A protein surface that mixes greasy side chains with charged and polar ones poses a double problem. A binder has to cover the nonpolar patches, yet every polar group it buries along the way gives up water and needs a new partner. Here that surface belongs to an ArpU family transcriptional regulator from Lactobacillales, and the binder is a helical miniprotein of 65 residues.

Target sequence: MMALFPEIDKDKTKKRVRELLSCYRTMVRIADEECIPKVTATYSFELKSFTGTVSRATENAVVRKVTAENELKKICAAMNKLNAYDRQLIHDKYMDNRELTDTAIYLNYNLSSSSFYRELDKSMIKFAEAYENGRLLIEK

Starting binder: MDWSKVWYKYSSEELEKIIKEEVKEKFGGDYNKFIEFLKSEWRKRPSSGILQLIFLTIDYAEKNQ

Here is the predicted structure of the unmutated complex.
Amino acid sequence: MMALFPEIDKDKTKKRVRELLSCYRTMVRIADEECIPKVTATYSFELKSFTGTVSRATENAVVRKVTAENELKKICAAMNKLNAYDRQLIHDKYMDNRELTDTAIYLNYNLSSSSFYRELDKSMIKFAEAYENGRLLIEK
Amino acid sequence: MDWSKVWYKYSSEELEKIIKEEVKEKFGGDYNKFIEFLKSEWRKRPSSGILQLIFLTIDYAEKNQ
Repeated sequence: MMALFPEIDKDKTKKRVRELLSCYRTMVRIADEECIPKVTATYSFELKSFTGTVSRATENAVVRKVTAENELKKICAAMNKLNAYDRQLIHDKYMDNRELTDTAIYLNYNLSSSSFYRELDKSMIKFAEAYENGRLLIEK
Repeated sequence: MDWSKVWYKYSSEELEKIIKEEVKEKFGGDYNKFIEFLKSEWRKRPSSGILQLIFLTIDYAEKNQ
């Protein structure tokens, strides 16, 4: 392996992926569809309602919405680098509005529990490689 | 087409082609109109699949401007 691709700590990397993706549904609720940007606007949620005097609660709400929207954009970009199967696994576990149990998910795939977790683990490592040019990867 | 299922049925290359053709054929080449259509669909029946298509379409539109 070239020096640019050091050995990865898969367990720590998966933990970081899990921590991020566990927040996905919360980020969607904070961002909601009105916060999702249009093509020509890179900061359509910022400062448009800003006056010279703004409450701390109003500033915090704006920052939370922009932060959630930016993070969702990064997650989407990473997911779109994955093949359809990996996207479907991660989606069903972390993103699906139904919030199915793991048992319900792997039964829908006709997989054993062990096969499901093995396949999901592989998909999460690929996600970590794809997210922000490997930003989630942890070296040994 | 059931847009809630498109995002994870197809490869990224196939998704780009599908979105470009839909925008061209039904939205006059206007990606913002397609994005608003997807937002309307999401309001009717929220799904992550549609939300991901919205962000993906934004990325494609920005690349093709």

All structures and binding outcomes described here are computed, not measured. Each round makes one or more swaps in the binder and compares the result with the reference, the best design so far.

Round 1 tries S11R+S12N, which is predicted to be deleterious. In the reference, loop residue S11 only grazes the target's R87, while S12 in helix 2 hydrogen-bonds to R87 and the backbone of N80. The variant cannot be placed reliably. Repulsion between arginines or a poor fit for asparagine could be responsible, but the effects cannot be separated.

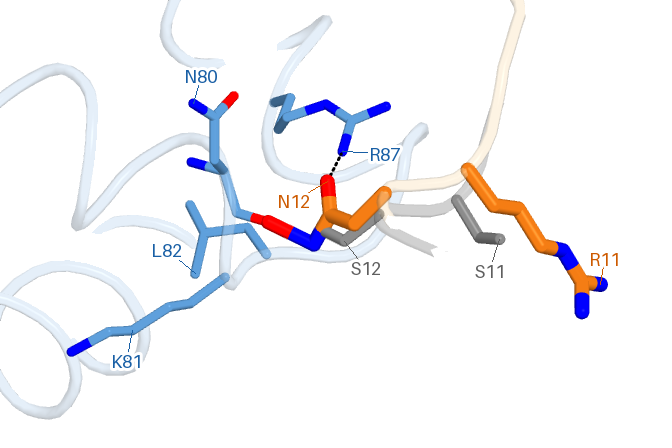
S11R+S12N near target N80 and R87, with old side chains in gray, new ones in orange and target residues in blue. Only one of the repeated predictions is pictured each time, with dashes for its possible hydrogen bonds; some don't hold up in repeat predictions, and the text doesn't count them.

Round 2, Y10F+I58L, is predicted to be neutral and is not kept. Loop position 10 bonds to the target's R87 through its backbone, which phenylalanine does equally well. In helix 4, I58 rests against target P37, whereas leucine makes no lasting contact, suggesting that this touch contributes little.

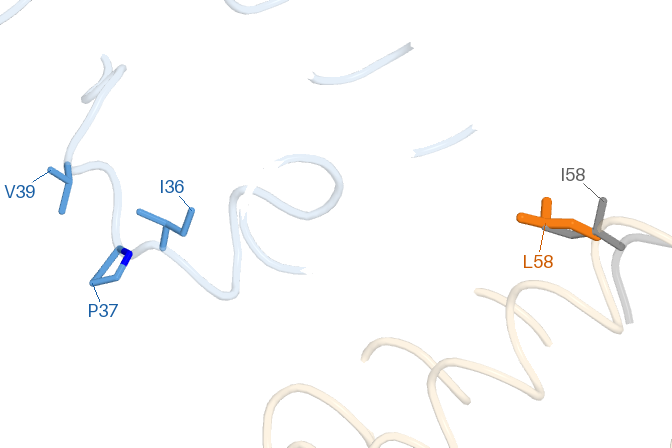
I58L beside target I36, P37 and V39.

With R43M in round 3, the design is less likely to bind, by the model. R43 in helix 3 lies against the target's E33 and forms a salt bridge with it. Methionine offers a long chain without the charge, and the pose becomes uncertain, so the ion pair may help orient this design.

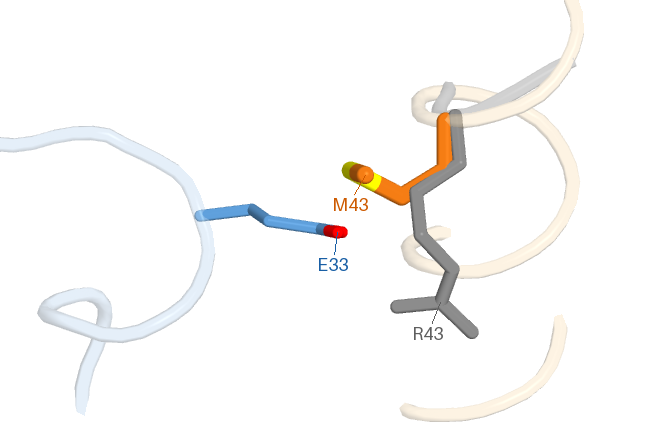
R43M and target E33, with the variant overlaid on the reference pose.

F55G, in round 4, is disfavored by the calculation. The F55 ring extends from helix 4 onto the target's P37, L72, K73 and C76. Glycine leaves no dependable pose, probably because it both strips away that packing and makes the helix more flexible.

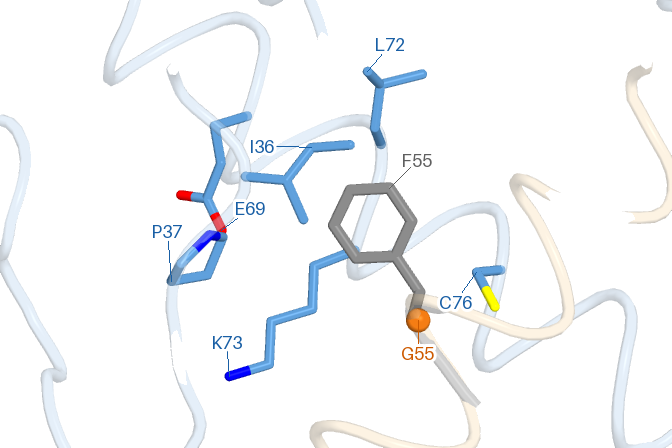
F55G among target P37, L72, K73 and C76, overlaid on the reference pose.

Round 5 brings A61V, and the calculation is indifferent to it. A61, late in helix 4, touches the target's V39, but the larger valine holds no consistent contact. This edge of the interface seems to matter little, and alanine stays.

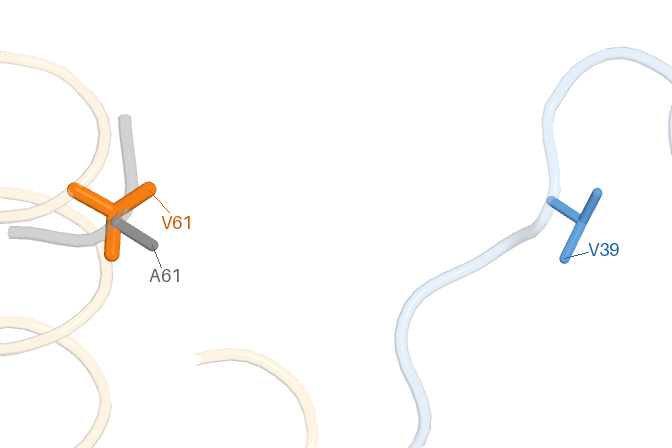
A61V next to target V39.

In round 6, W7Y makes the design far more likely to bind, by the model. W7 in helix 1 lies against the target's M79, R87 and H91, hydrogen-bonds to N80, and reaches R87 through its backbone. Tyrosine gives up H91 but retains the rest and adds a hydrogen bond to the N80 backbone. A smaller ring with a hydroxyl, which can both donate and accept, plausibly suits this partly polar spot. Neighboring binder residue Y8 also settles onto R87. The variant becomes the reference.

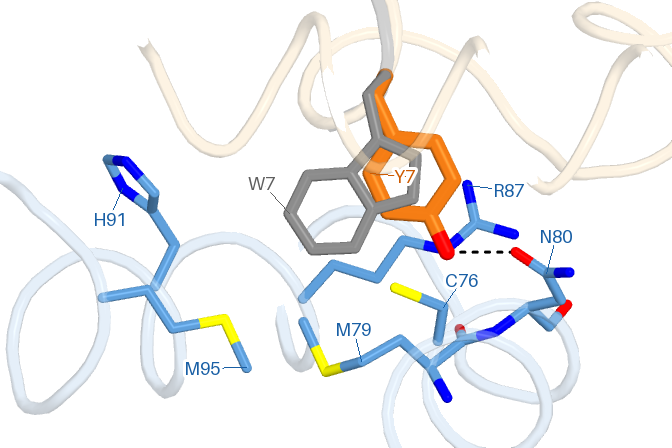
W7Y with target M79, N80, R87 and H91.

Y8D follows in round 7 and is predicted to be strongly deleterious. Y8, in helix 1, spreads across the target's R87, Q88 and H91. Aspartate might seem a natural partner for arginine, yet no trustworthy pose emerges. The likely lesson is that a short charged group cannot replace broad ring packing here.

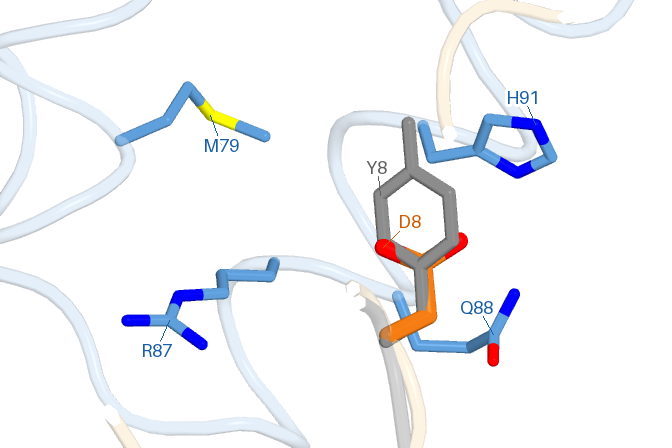
Y8D near target R87, Q88 and H91, overlaid on the reference pose.

Round 8 combines S11D+F55Y, a pair favored by the calculation. Where S11 merely brushed the target's R87, D11 meets N83 and hydrogen-bonds to the backbone of A84. Y55 keeps the ring against target P37, K73 and C76, loses L72, and adds a hydrogen bond to the C35 backbone. Either new polar contact could help, and both swaps are carried forward.

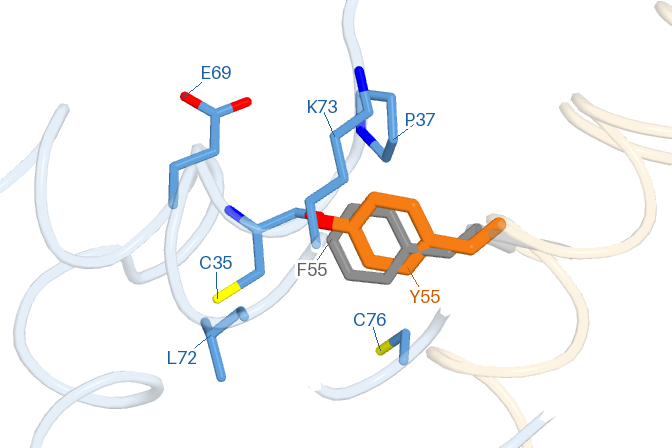
F55Y with target C35, P37, K73 and C76.

T57V, in round 9, is predicted to be beneficial and joins the reference. Neither threonine nor valine at this helix 4 position stays in touch with the target, so direct contacts do not explain the gain. Replacing a hydroxyl with a methyl may improve the binder's own packing. Elsewhere, its S48 picks up hydrogen bonds to target Y24 and the M95 backbone.

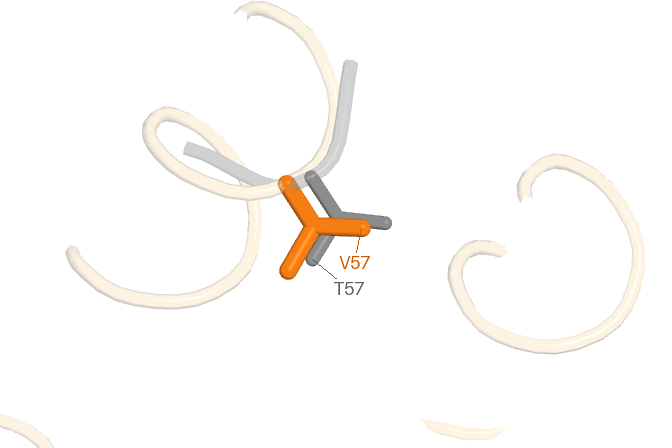
T57V, with no target residue close enough to be drawn.

Round 10 tests L51D+L56Y, both in helix 4, and the calculation disfavors the pair heavily. L51 only skims the target's Y24 and V28, while D51 hydrogen-bonds to Y24. Y56 sits against target N80 as leucine did. Meanwhile, binder S48 loses its hold on Y24, and Q52 leaves target C76. Partly burying a charge may cost more than the new bond repays, although the bulkier Y56 could also be to blame.

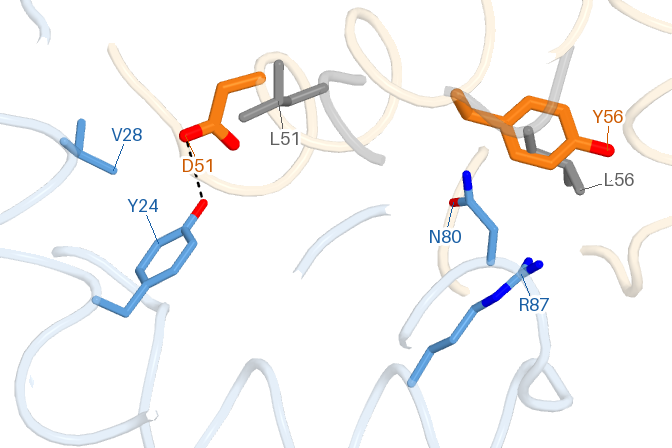
L51D+L56Y with target Y24, V28, N80 and R87.

L51V alone, in round 11, leaves the design less likely to bind, by the model. Valine skims the target's Y24 and V28 just as leucine does, so these contacts offer little explanation. Binder Y7 and S48 lose hydrogen bonds to the backbones of target M79 and M95, respectively. Valine, shorter and less suited to helices, may subtly unsettle helix 4.

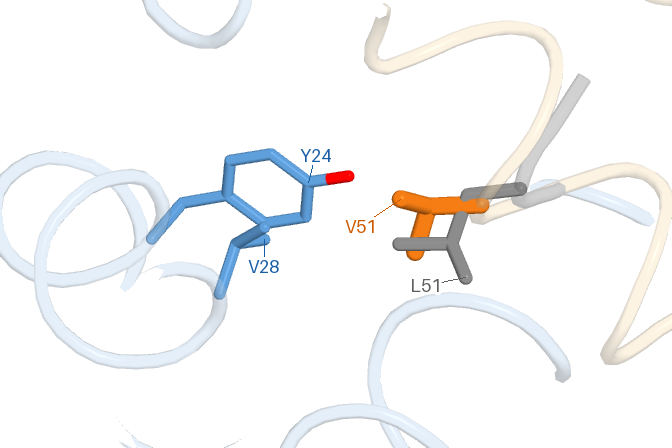
L51V beside target Y24 and V28.

Round 12 introduces S48P+Q52A, and the model finds the design more likely to bind. S48, at the start of helix 4, hydrogen-bonds to the target's Y24 and the M95 backbone. Proline, often comfortable in a helix's first turn, trades those bonds for packing against Y24, H91 and M95. One turn along, Q52 touches target C76 and M79, while the smaller alanine keeps C76 and bonds to N80 through its backbone. Binder L51 now reaches C76 and R43 meets target I36, suggesting a closer fit. The swaps enter the reference together, their separate contributions unknown.

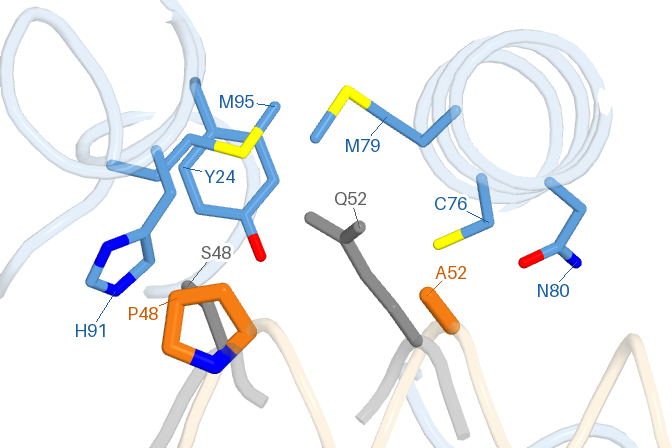
S48P+Q52A with target Y24, C76, N80, H91 and M95.

The reversal Y55F, in round 13, is predicted to be deleterious. Both rings lie against the target's P37, K73 and C76, and the earlier bond to C35 is already absent from the reference. Binder R43 does lose target I36. This comparison isolates the hydroxyl and supports keeping it, though the contacts do not show clearly why.

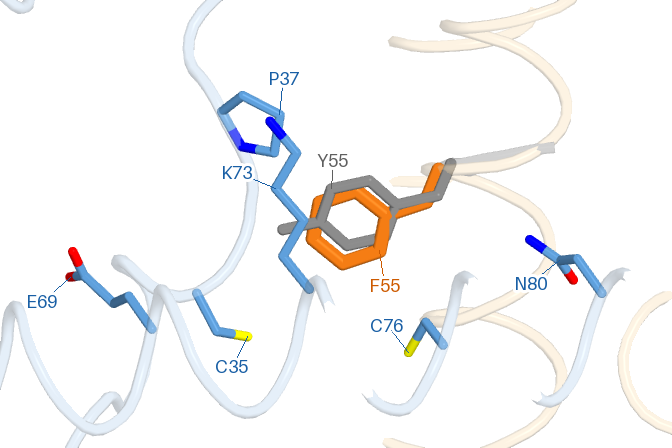
Y55F with target C35, P37, K73 and C76.

After A52K in round 14, the design is much less likely to bind, by the model. A52 sits against the target's C76, close enough for its backbone to bond to N80. With lysine, the placement becomes unreliable. Neutral glutamine was accommodated earlier, so the trouble is probably extra length and charge in a tight space.

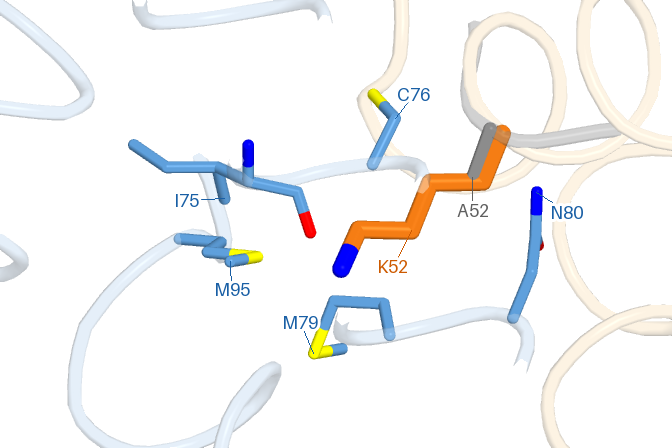
A52K near target C76, M79 and N80, overlaid on the reference pose.

Round 15 pairs P48I+I54V, which the calculation disfavors. I48 keeps the target's Y24 and M95, adds C76 and a backbone bond to Y24, but loses H91. Further along helix 4, position 54 shifts from target P37 to I36 on becoming valine. Binder K39 and R43 also lose contacts with that loop. The binder may be seated less well, through either swap or both.

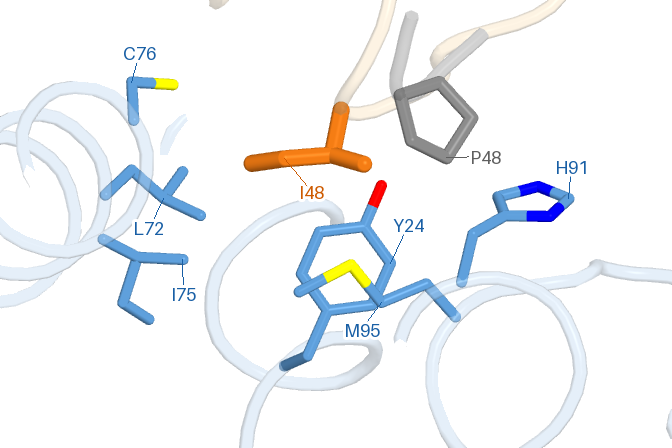
P48I with target Y24, C76, H91 and M95.

In round 16, Y7F+Y8G is predicted to be severely deleterious. Phenylalanine lacks the hydroxyl that lets Y7 bond to the backbones of target M79 and N80, and glycine removes the ring covering R87, Q88 and H91. No convincing pose remains. The result fits an anchoring role for helix 1, without showing which loss matters more.

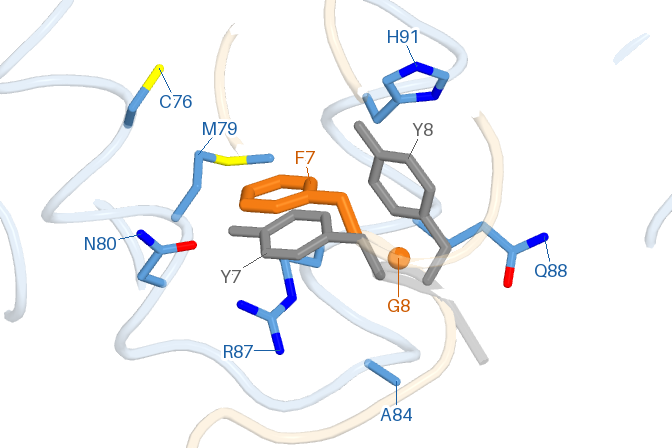
Y7F+Y8G with target M79, N80, R87, Q88 and H91.

The best design overall is the reference from round 12, carrying W7Y+S11D+S48P+Q52A+F55Y+T57V. By the model, it is far more likely to bind than the starting design, and its interface is predicted with confidence.

Final binder: MDWSKVYYKYDSEELEKIIKEEVKEKFGGDYNKFIEFLKSEWRKRPSPGILALIYLVIDYAEKNQ

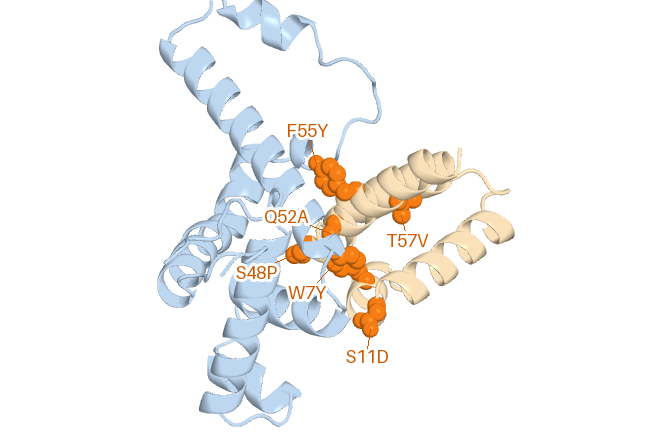
The final complex, with the target in pale blue, the binder in pale orange and the changed side chains as orange spheres.

For this target, the predictions favor aromatic side chains at binder positions 7, 8 and 55. Tyrosine at 7 combines packing with hydrogen bonds around target M79, N80 and R87, tyrosine at 8 covers R87, Q88 and H91, and tyrosine at 55 spans P37, K73 and C76. Between these anchors, they favor compact nonpolar residues, with proline at 48 facing target Y24, H91 and M95 and alanine at 52 against C76, a gain seen only as a pair. Leucine at 51, valine at 57 and arginine at 43 are worth keeping. Aspartate at 11 and serine at 12 supply polar contacts to target A84 and R87, though neither was tested alone.

The predictions argue against removing the rings at 8 or 55, shortening 51 to valine, and putting lysine at 52. Aspartate at 51 and arginine at 11 are also suspect, on evidence from paired swaps only. Positions 10, 58 and 61 appear tolerant of conservative changes.